# Residue replacements in a minibinder against Receptor-mediated endocytosis protein 6

The surface covered by this binder is an edge strand of the target with a helix beside it, framed by loops at both ends. The strand offers exposed backbone and a mostly greasy face. The helix adds more greasy side chains, mixed with acidic and basic ones. The target was Receptor-mediated endocytosis protein 6 from Paenibacillus, possibly one domain of it, and the binder was a 78-residue minibinder. All structures and outcomes here were computed by a structural model; they are likely but unverified, and nothing was measured.

Target sequence: MMESPPDFFQIQTKSPLVVRDLDILLELQQRCELLVSMTIETDREDVKPLFAPLALGINQRLKALRNVHAAGINTQASISPLLPLTPDFPKRLQRIVDRIYIDSLNIGDGLKGKRSVQLGMPLLFQRNGFSKWYQPDIHLKTNNYFNKYFDEKIIFLSSSREYPLKGKICIIN

Starting binder sequence: EEEEEIEIKPDNPPDLGDVLYLLIKVAMKLLDSDVDDDEIKFEIVRNEEGEEVVRITVRKKRRKKSGKGKRRYIRIII

In the starting model, the binder's last strand (R72 to I78) paired backbone to backbone with the target strand around F8, Q10 and Q12. Binder helix 1, including L20, Y21, I24 and M28, lay against the target helix from L17 to R31. Binder D15 formed a salt bridge with target R20, and binder R71 formed one with target E33.

## D37S and I78Q

The first design combined D to S at position 37, on strand 2, with I to Q at position 78, the binder's last residue. It ranked far better than the starting design, so both replacements were carried forward. D37 had only grazed target K168, and S37 held no steady contact. At position 78 the backbone pairing with target Q12 stayed, while the new side chain hydrogen-bonded to T13 and packed against it. That extra contact with T13 may have helped, though the share owed to D37S is unknown. The modelled pose also moved.

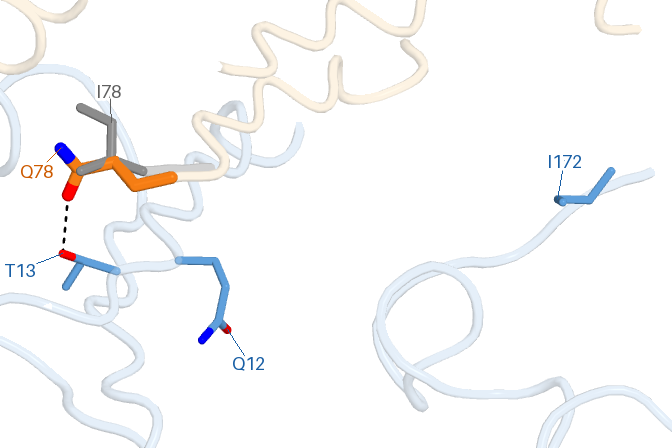
Close-up of I78Q, with the old side chain in gray, the new one in orange, and target residues Q12, T13 and I172 in blue. The close-ups each come from a single predicted structure, whose polar contacts are dashed; the text goes by what most predictions agree on, which may be fewer bonds.

## M28L

The next design put L in place of M at position 28, on the target-facing side of helix 1. Its predicted binding was far weaker, and the best design so far stayed as it was. M28 had packed against target I24, E27 and R31. L28 kept all three and added target L28, while its backbone gained a hydrogen bond to R31. Locally, then, nothing looked poorer. The pose shifted, however, and binder I77 lost its packing on Q12. These contacts do not explain so large a drop.

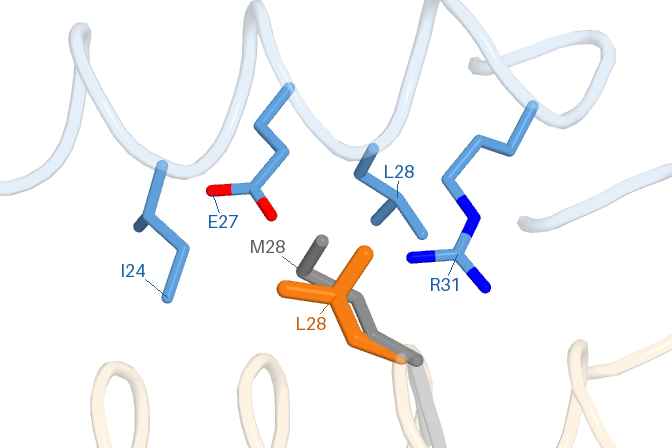
Close-up of M28L, with target residues I24, E27, L28 and R31.

## D38V

Here D became V at position 38, on strand 2 and away from the target. This design outperformed the best so far in silico and replaced it. Neither D38 nor V38 held a steady target contact, so any effect on the interface was indirect. Elsewhere, the backbone of binder G69 regained a hydrogen bond to S4, and the Q78 side chain reached the backbone of K14. Against that, Q78 no longer packed on T13, M28 lost R31 and L31 lost C32. The contacts leave the cause of the gain open.

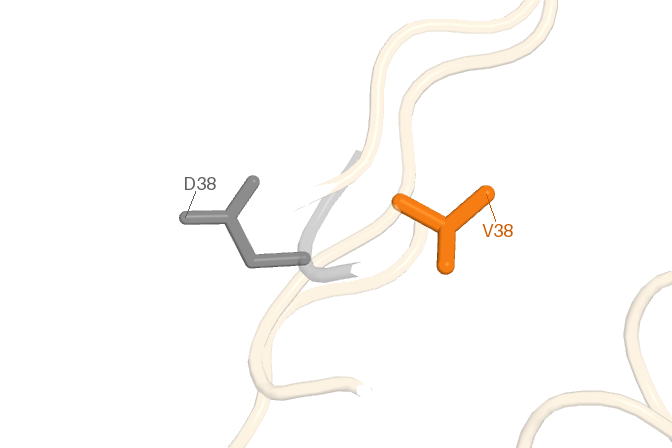
Close-up of D38V, with the old binder laid onto the new pose; no target residue is close enough to be drawn.

## P10I and Y21P

Two replacements came together: P to I at position 10, in a loop, and Y to P at position 21, near the start of helix 1. The pair was a better predicted binder than the best design so far, and both were kept. Position 10 had no steady target contact before or after. P21 packed on target D21 and I24, just as Y21 had. The larger changes were nearby, as the pose shifted: binder D15 gave up its salt bridge with R20, hydrogen-bonded to S15 and packed on L17, while binder L16 came to rest on T13. Binder L20 lost V18, and binder I24 lost I11. Which replacement mattered more cannot be told.

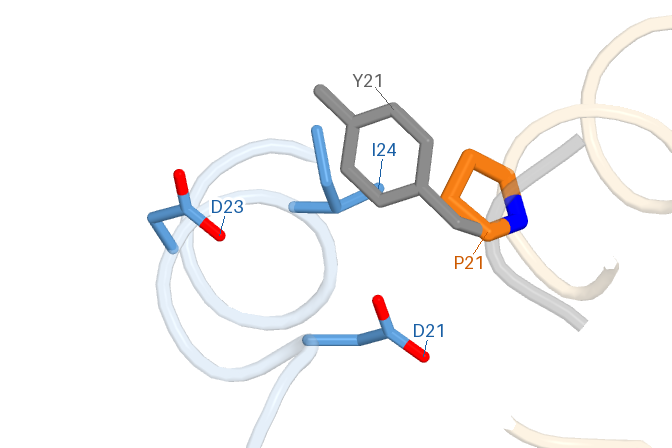
Close-up of Y21P, with target residues D21, D23 and I24.

## I76M and Q78W

Both changes fell on the last strand: I to M at position 76 and Q to W at position 78. Predicted affinity was lower, and neither was kept. M76 reproduced the contacts of I76, packing on F9 and pairing with Q10 and Q12. W78 kept its backbone pairing with Q12 but exchanged the side-chain hydrogen bonds of Q78, to T13 and the backbone of K14, for packing on T13, L17 and V18. Nearby, binder D15 lost S15 and L17, and L16 lost T13. The bulk of tryptophan may have been a poor fit here, but I76M cannot be cleared of blame.

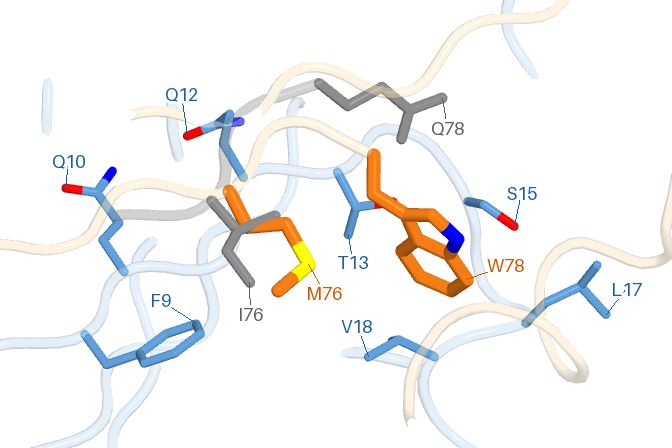
Close-up of Q78W and I76M, with target residues F9, Q10, Q12, T13, S15, L17 and V18.

## D15E and I74M

This design joined D to E at position 15, in the loop before helix 1, with I to M at position 74, mid-strand. It ranked far worse, and the best design so far was retained. D15 had hydrogen-bonded to S15 and packed on L17; E15 only brushed L17. M74 kept its backbone pairing with F8 and Q10 and its packing on F9, but lost P6. The pose moved too, and binder M28 came away from P5 and P6. Glutamate carries the same charge on a longer side chain, so length may have been the trouble at position 15, although the pair was never separated.

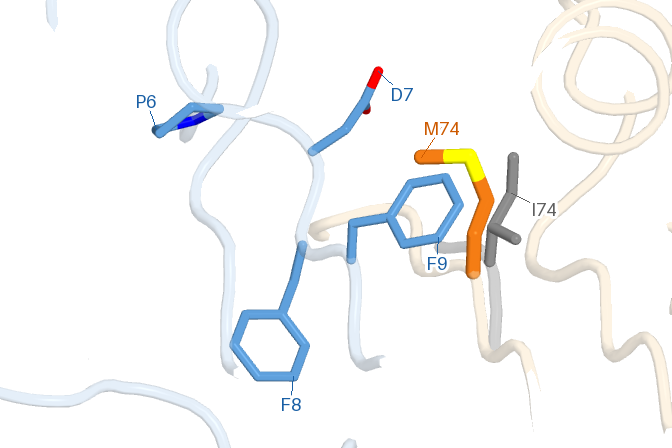
Close-up of I74M, with target residues P6, D7, F8 and F9.

## M28L, on the newer design

M to L at position 28 was tried again, now with V38, I10 and P21 in place. Predicted binding was about the same, and M28 stayed. In this pose M28 packed on target P5, P6 and F9, whereas L28 held only F9. Both side chains are greasy, which may be why the thinner contact was tolerated. The same replacement had fared far worse in the earlier design, so its effect depended on the surrounding pose.

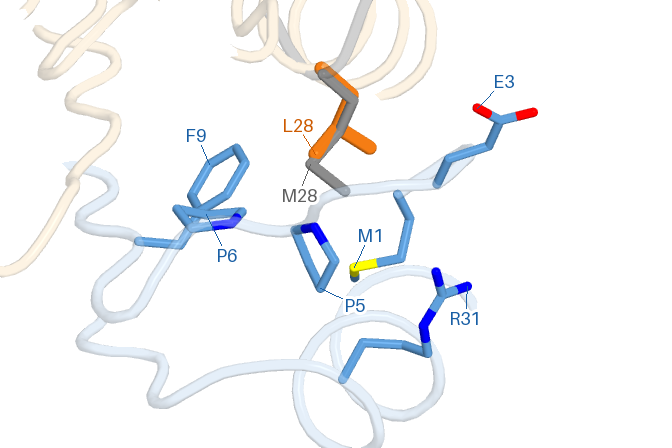
Close-up of M28L, with target residues M1, E3, P5, P6, F9 and R31.

## D32G and Y73T

D to G at position 32, in the loop after helix 1, was paired with Y to T at position 73, on the last strand. The result ranked level with the best design so far, which was not replaced. Position 32 had no steady target contact either way. Y73 had packed on F8, and the smaller T73 hardly reached it. The pose shifted: binder M28 left P5 and P6 for C32, L31 lost P6, A27 gained F9 and R71 gained P5. Those gains may have offset the losses.

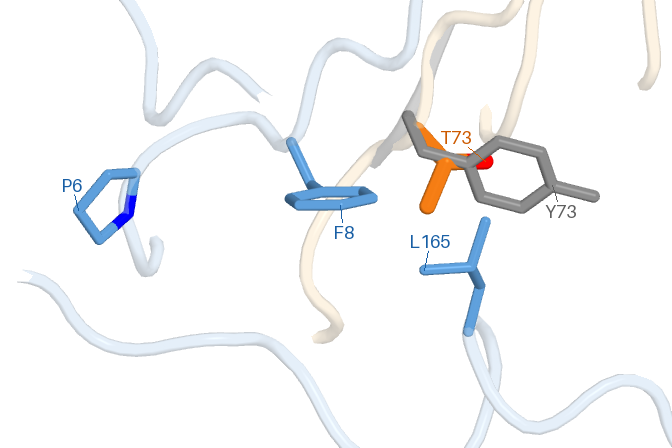
Close-up of Y73T, with target residues P6, F8 and L165.

## L20Y and R72F

L to Y at position 20, in helix 1, was combined with R to F at position 72, at the start of the last strand. This was a far poorer predicted binder and was dropped. L20 had packed on I11 and D21. R72 had hydrogen-bonded to S4 through its side chain and to D7 and F8 through its backbone. For the new pair the model gave no placement firm enough to read contacts from. Phenylalanine cannot supply polar side-chain contacts beside S4 and D7, which may have hurt, but L20Y could equally be responsible.

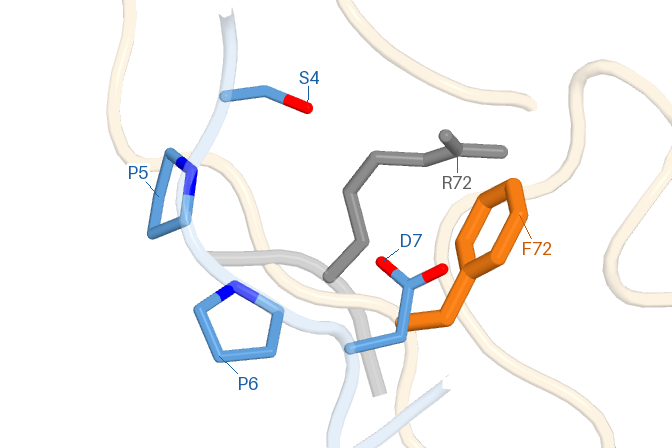
Close-up of R72F, with target residues S4, P5, P6 and D7.

## K29E and R72N

K to E at position 29, in helix 1, accompanied R to N at position 72. Predicted affinity was essentially unchanged, and the best design so far stood. E29 packed on target E3 despite the like charges, where K29 had only skimmed it. N72 lost the hydrogen bond to S4, but its side chain bonded to the backbone of D7 and packed on P6, and the strand pairing with D7 and F8 held. Keeping a polar side chain at position 72 may have been enough.

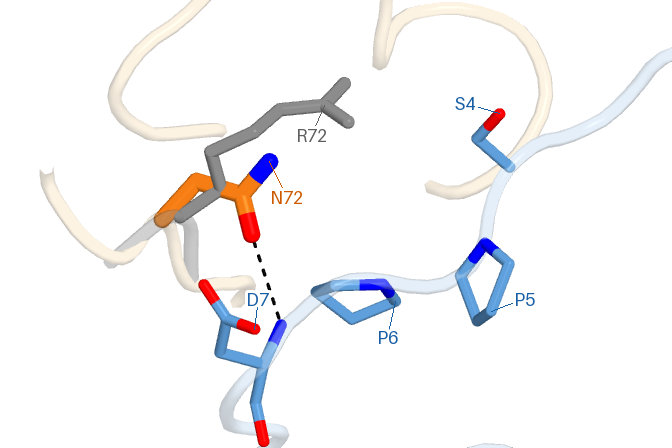
Close-up of R72N, with target residues S4, P5, P6 and D7.

## E1N

E to N at position 1 altered the binder's first residue, far from the interface. The design ranked about equal to the best so far and was not adopted. Neither side chain had a steady target contact. Binder L16 lost its packing on T13, evidently at little predicted cost.

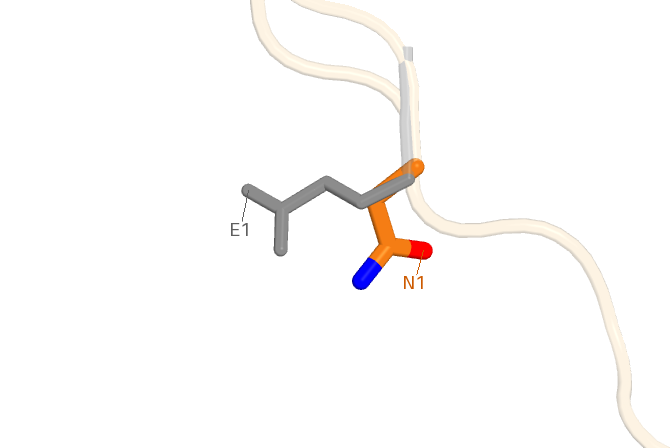
Close-up of E1N; no target residue is close enough to be drawn.

## L20V and P21Y

Two neighbours in helix 1 changed: L to V at position 20, and P back to the original Y at position 21. The pair underperformed the best design so far in silico, and L20 and P21 stayed. V20 lost I11 and barely met D21, as might be expected of a shorter side chain. Y21 kept the contacts of P21 with target D21 and I24. With the shifted pose, binder D15 returned to its salt bridge with R20 and gave up S15 and L17. Binder I24 gained I11 and target I24, while L16 lost T13. The drop cannot be pinned on either replacement.

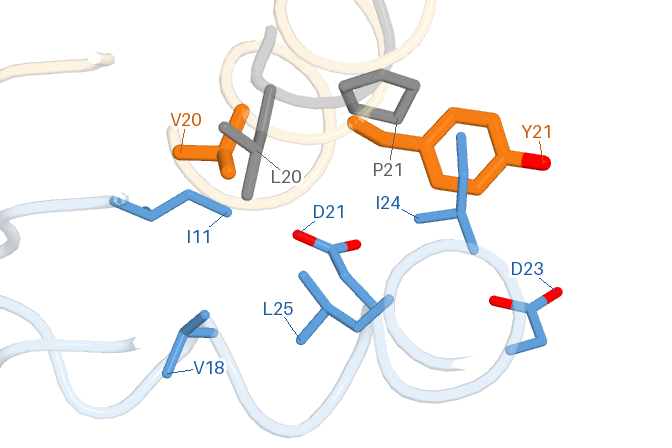
Close-up of P21Y and L20V, with target residues I11, V18, D21, D23, I24 and L25.

## M28L and L31F

M to L at position 28 returned, this time with L to F at position 31, just past helix 1. The design ranked no differently from the best so far, which was kept. L28 gave up P5 and P6 but held F9 and added target M2 and L28. F31 packed on both P5 and P6, where L31 had touched only P6. One greasy side chain replaced another at each site, which fits the small effect.

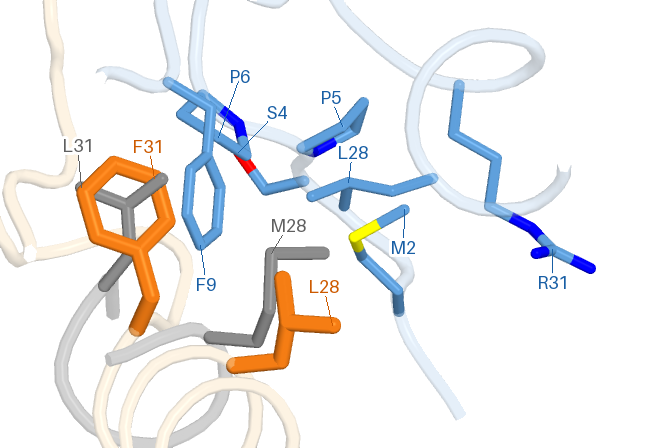
Close-up of M28L and L31F, with target residues M2, S4, P5, P6, F9, L28 and R31.

## S33P

S to P at position 33 fell in the loop after helix 1. Predicted binding held steady, and S33 was retained. Neither residue had a steady contact with the target, and no other contact was seen to change.

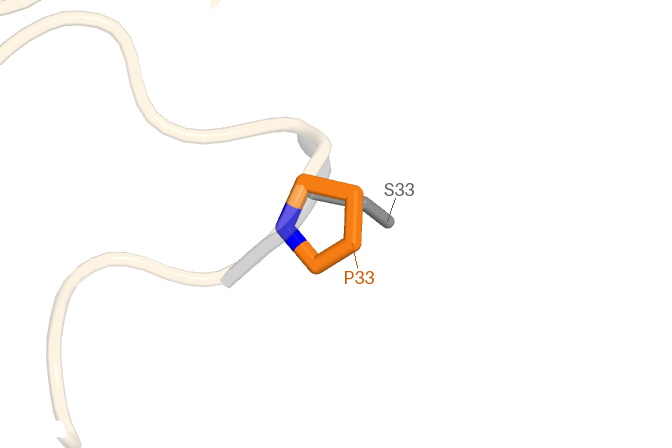
Close-up of S33P; no target residue is close enough to be drawn.

## Y73H and Q78L

Both ends of this pair lay on the last strand: Y to H at position 73 and Q to L at position 78. It came out about even with the best design so far, so nothing was carried forward. H73 still packed on F8. L78 lost the side-chain hydrogen bonds of Q78, but packed on T13, and its backbone bonded to Q12, T13 and K14. Binder D15 swapped S15 and L17 for a salt bridge with R20, and L16 lost T13. The added backbone bonds may have made up for the lost polar side chain.

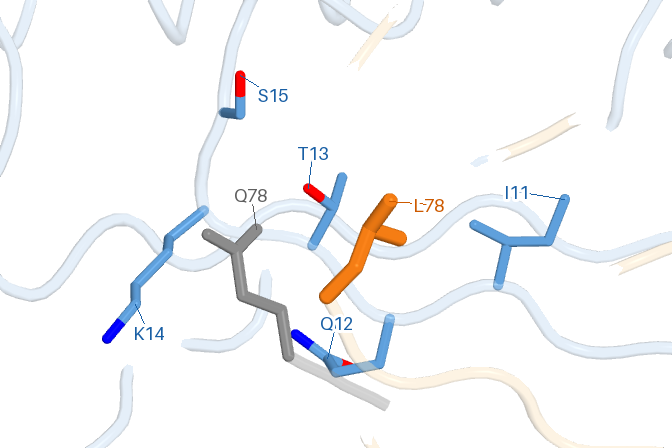
Close-up of Q78L, with target residues I11, Q12, T13, K14 and S15.

## K70W and R71Q

K to W at position 70 and R to Q at position 71 changed the loop leading into the last strand. The pair ranked on a par with the best design so far, and K70 and R71 stayed. W70, like K70, only grazed D7. Q71 lost the salt bridge with E33 and most of the contact with D7, lightly touching I169 instead. Binder L16 also lost T13, and Q78 lost its packing on K14. Why losing a salt bridge cost so little is not clear from the contacts.

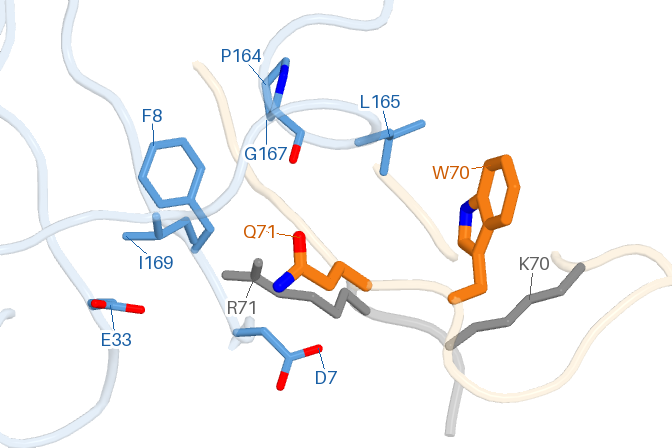
Close-up of R71Q and K70W, with target residues D7, F8, E33, P164, L165, G167 and I169.

## K29N and Q78S

K to N at position 29 was joined with Q to S at position 78. The design was neither a better nor a poorer predicted binder, and the best so far remained in place. N29 lost the faint contact with E3. S78 kept a side-chain hydrogen bond to T13 and its backbone pairing with Q12, and added backbone pairing with K14. Binder D15 exchanged its hydrogen bond to S15 for a salt bridge with R20, while L16 gained S15 and V18. A small polar side chain seemed sufficient at position 78.

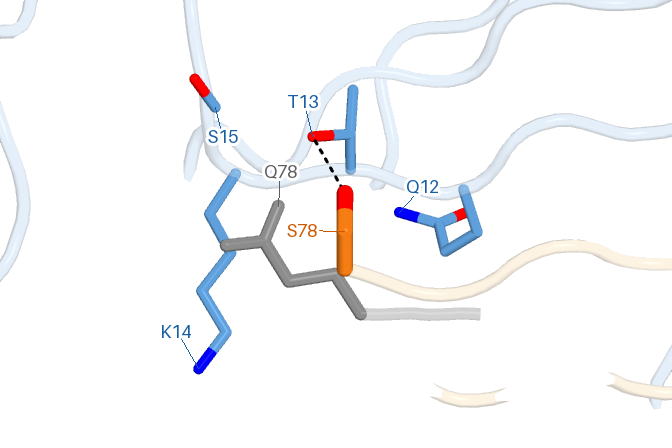
Close-up of Q78S, with target residues Q12, T13, K14 and S15.

## The best design

The overall best was the design carrying P10I, Y21P, D37S, D38V and I78Q. It ranked far better than the starting design, with a confidently predicted interface.

Final binder sequence: EEEEEIEIKIDNPPDLGDVLPLLIKVAMKLLDSDVDSVEIKFEIVRNEEGEEVVRITVRKKRRKKSGKGKRRYIRIIQ

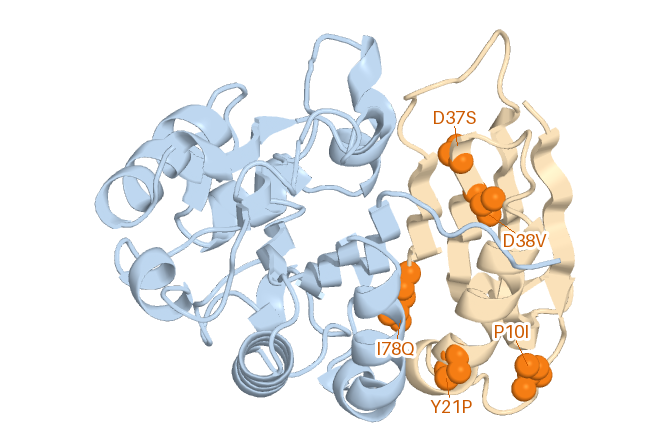
The whole final complex, with the target in pale blue, the binder in pale orange, and the side chains that differ from the start as orange spheres.

## What this target wants from a binder

The predictions favor a binder strand that pairs with the target strand from D7 to Q12. Positions 72, 74, 76 and 78 carried that pairing, but it also survived in designs that ranked worse, so it was not sufficient alone. Isoleucine is the safer choice at 74 and 76, against F9; methionine appeared at each only within a losing pair.

On helix 1, position 20 favors leucine, since valine and tyrosine both came in losing pairs. Position 28 accepts methionine or leucine in the later pose, though leucine fared far worse in the earlier one. Position 31 accepts leucine or phenylalanine.

Polar side chains suit position 72, where arginine and asparagine served alike and phenylalanine is a doubtful choice. At 78, glutamine, serine and leucine ranked similarly, while tryptophan is best avoided. Aspartate at 15 could face either S15 or R20; glutamate there is a risk, though never tested alone. The salt bridge from position 71 to E33 looked dispensable. Away from the interface, valine at 38 was favored for reasons the contacts do not show, while positions 1 and 33 tolerated change.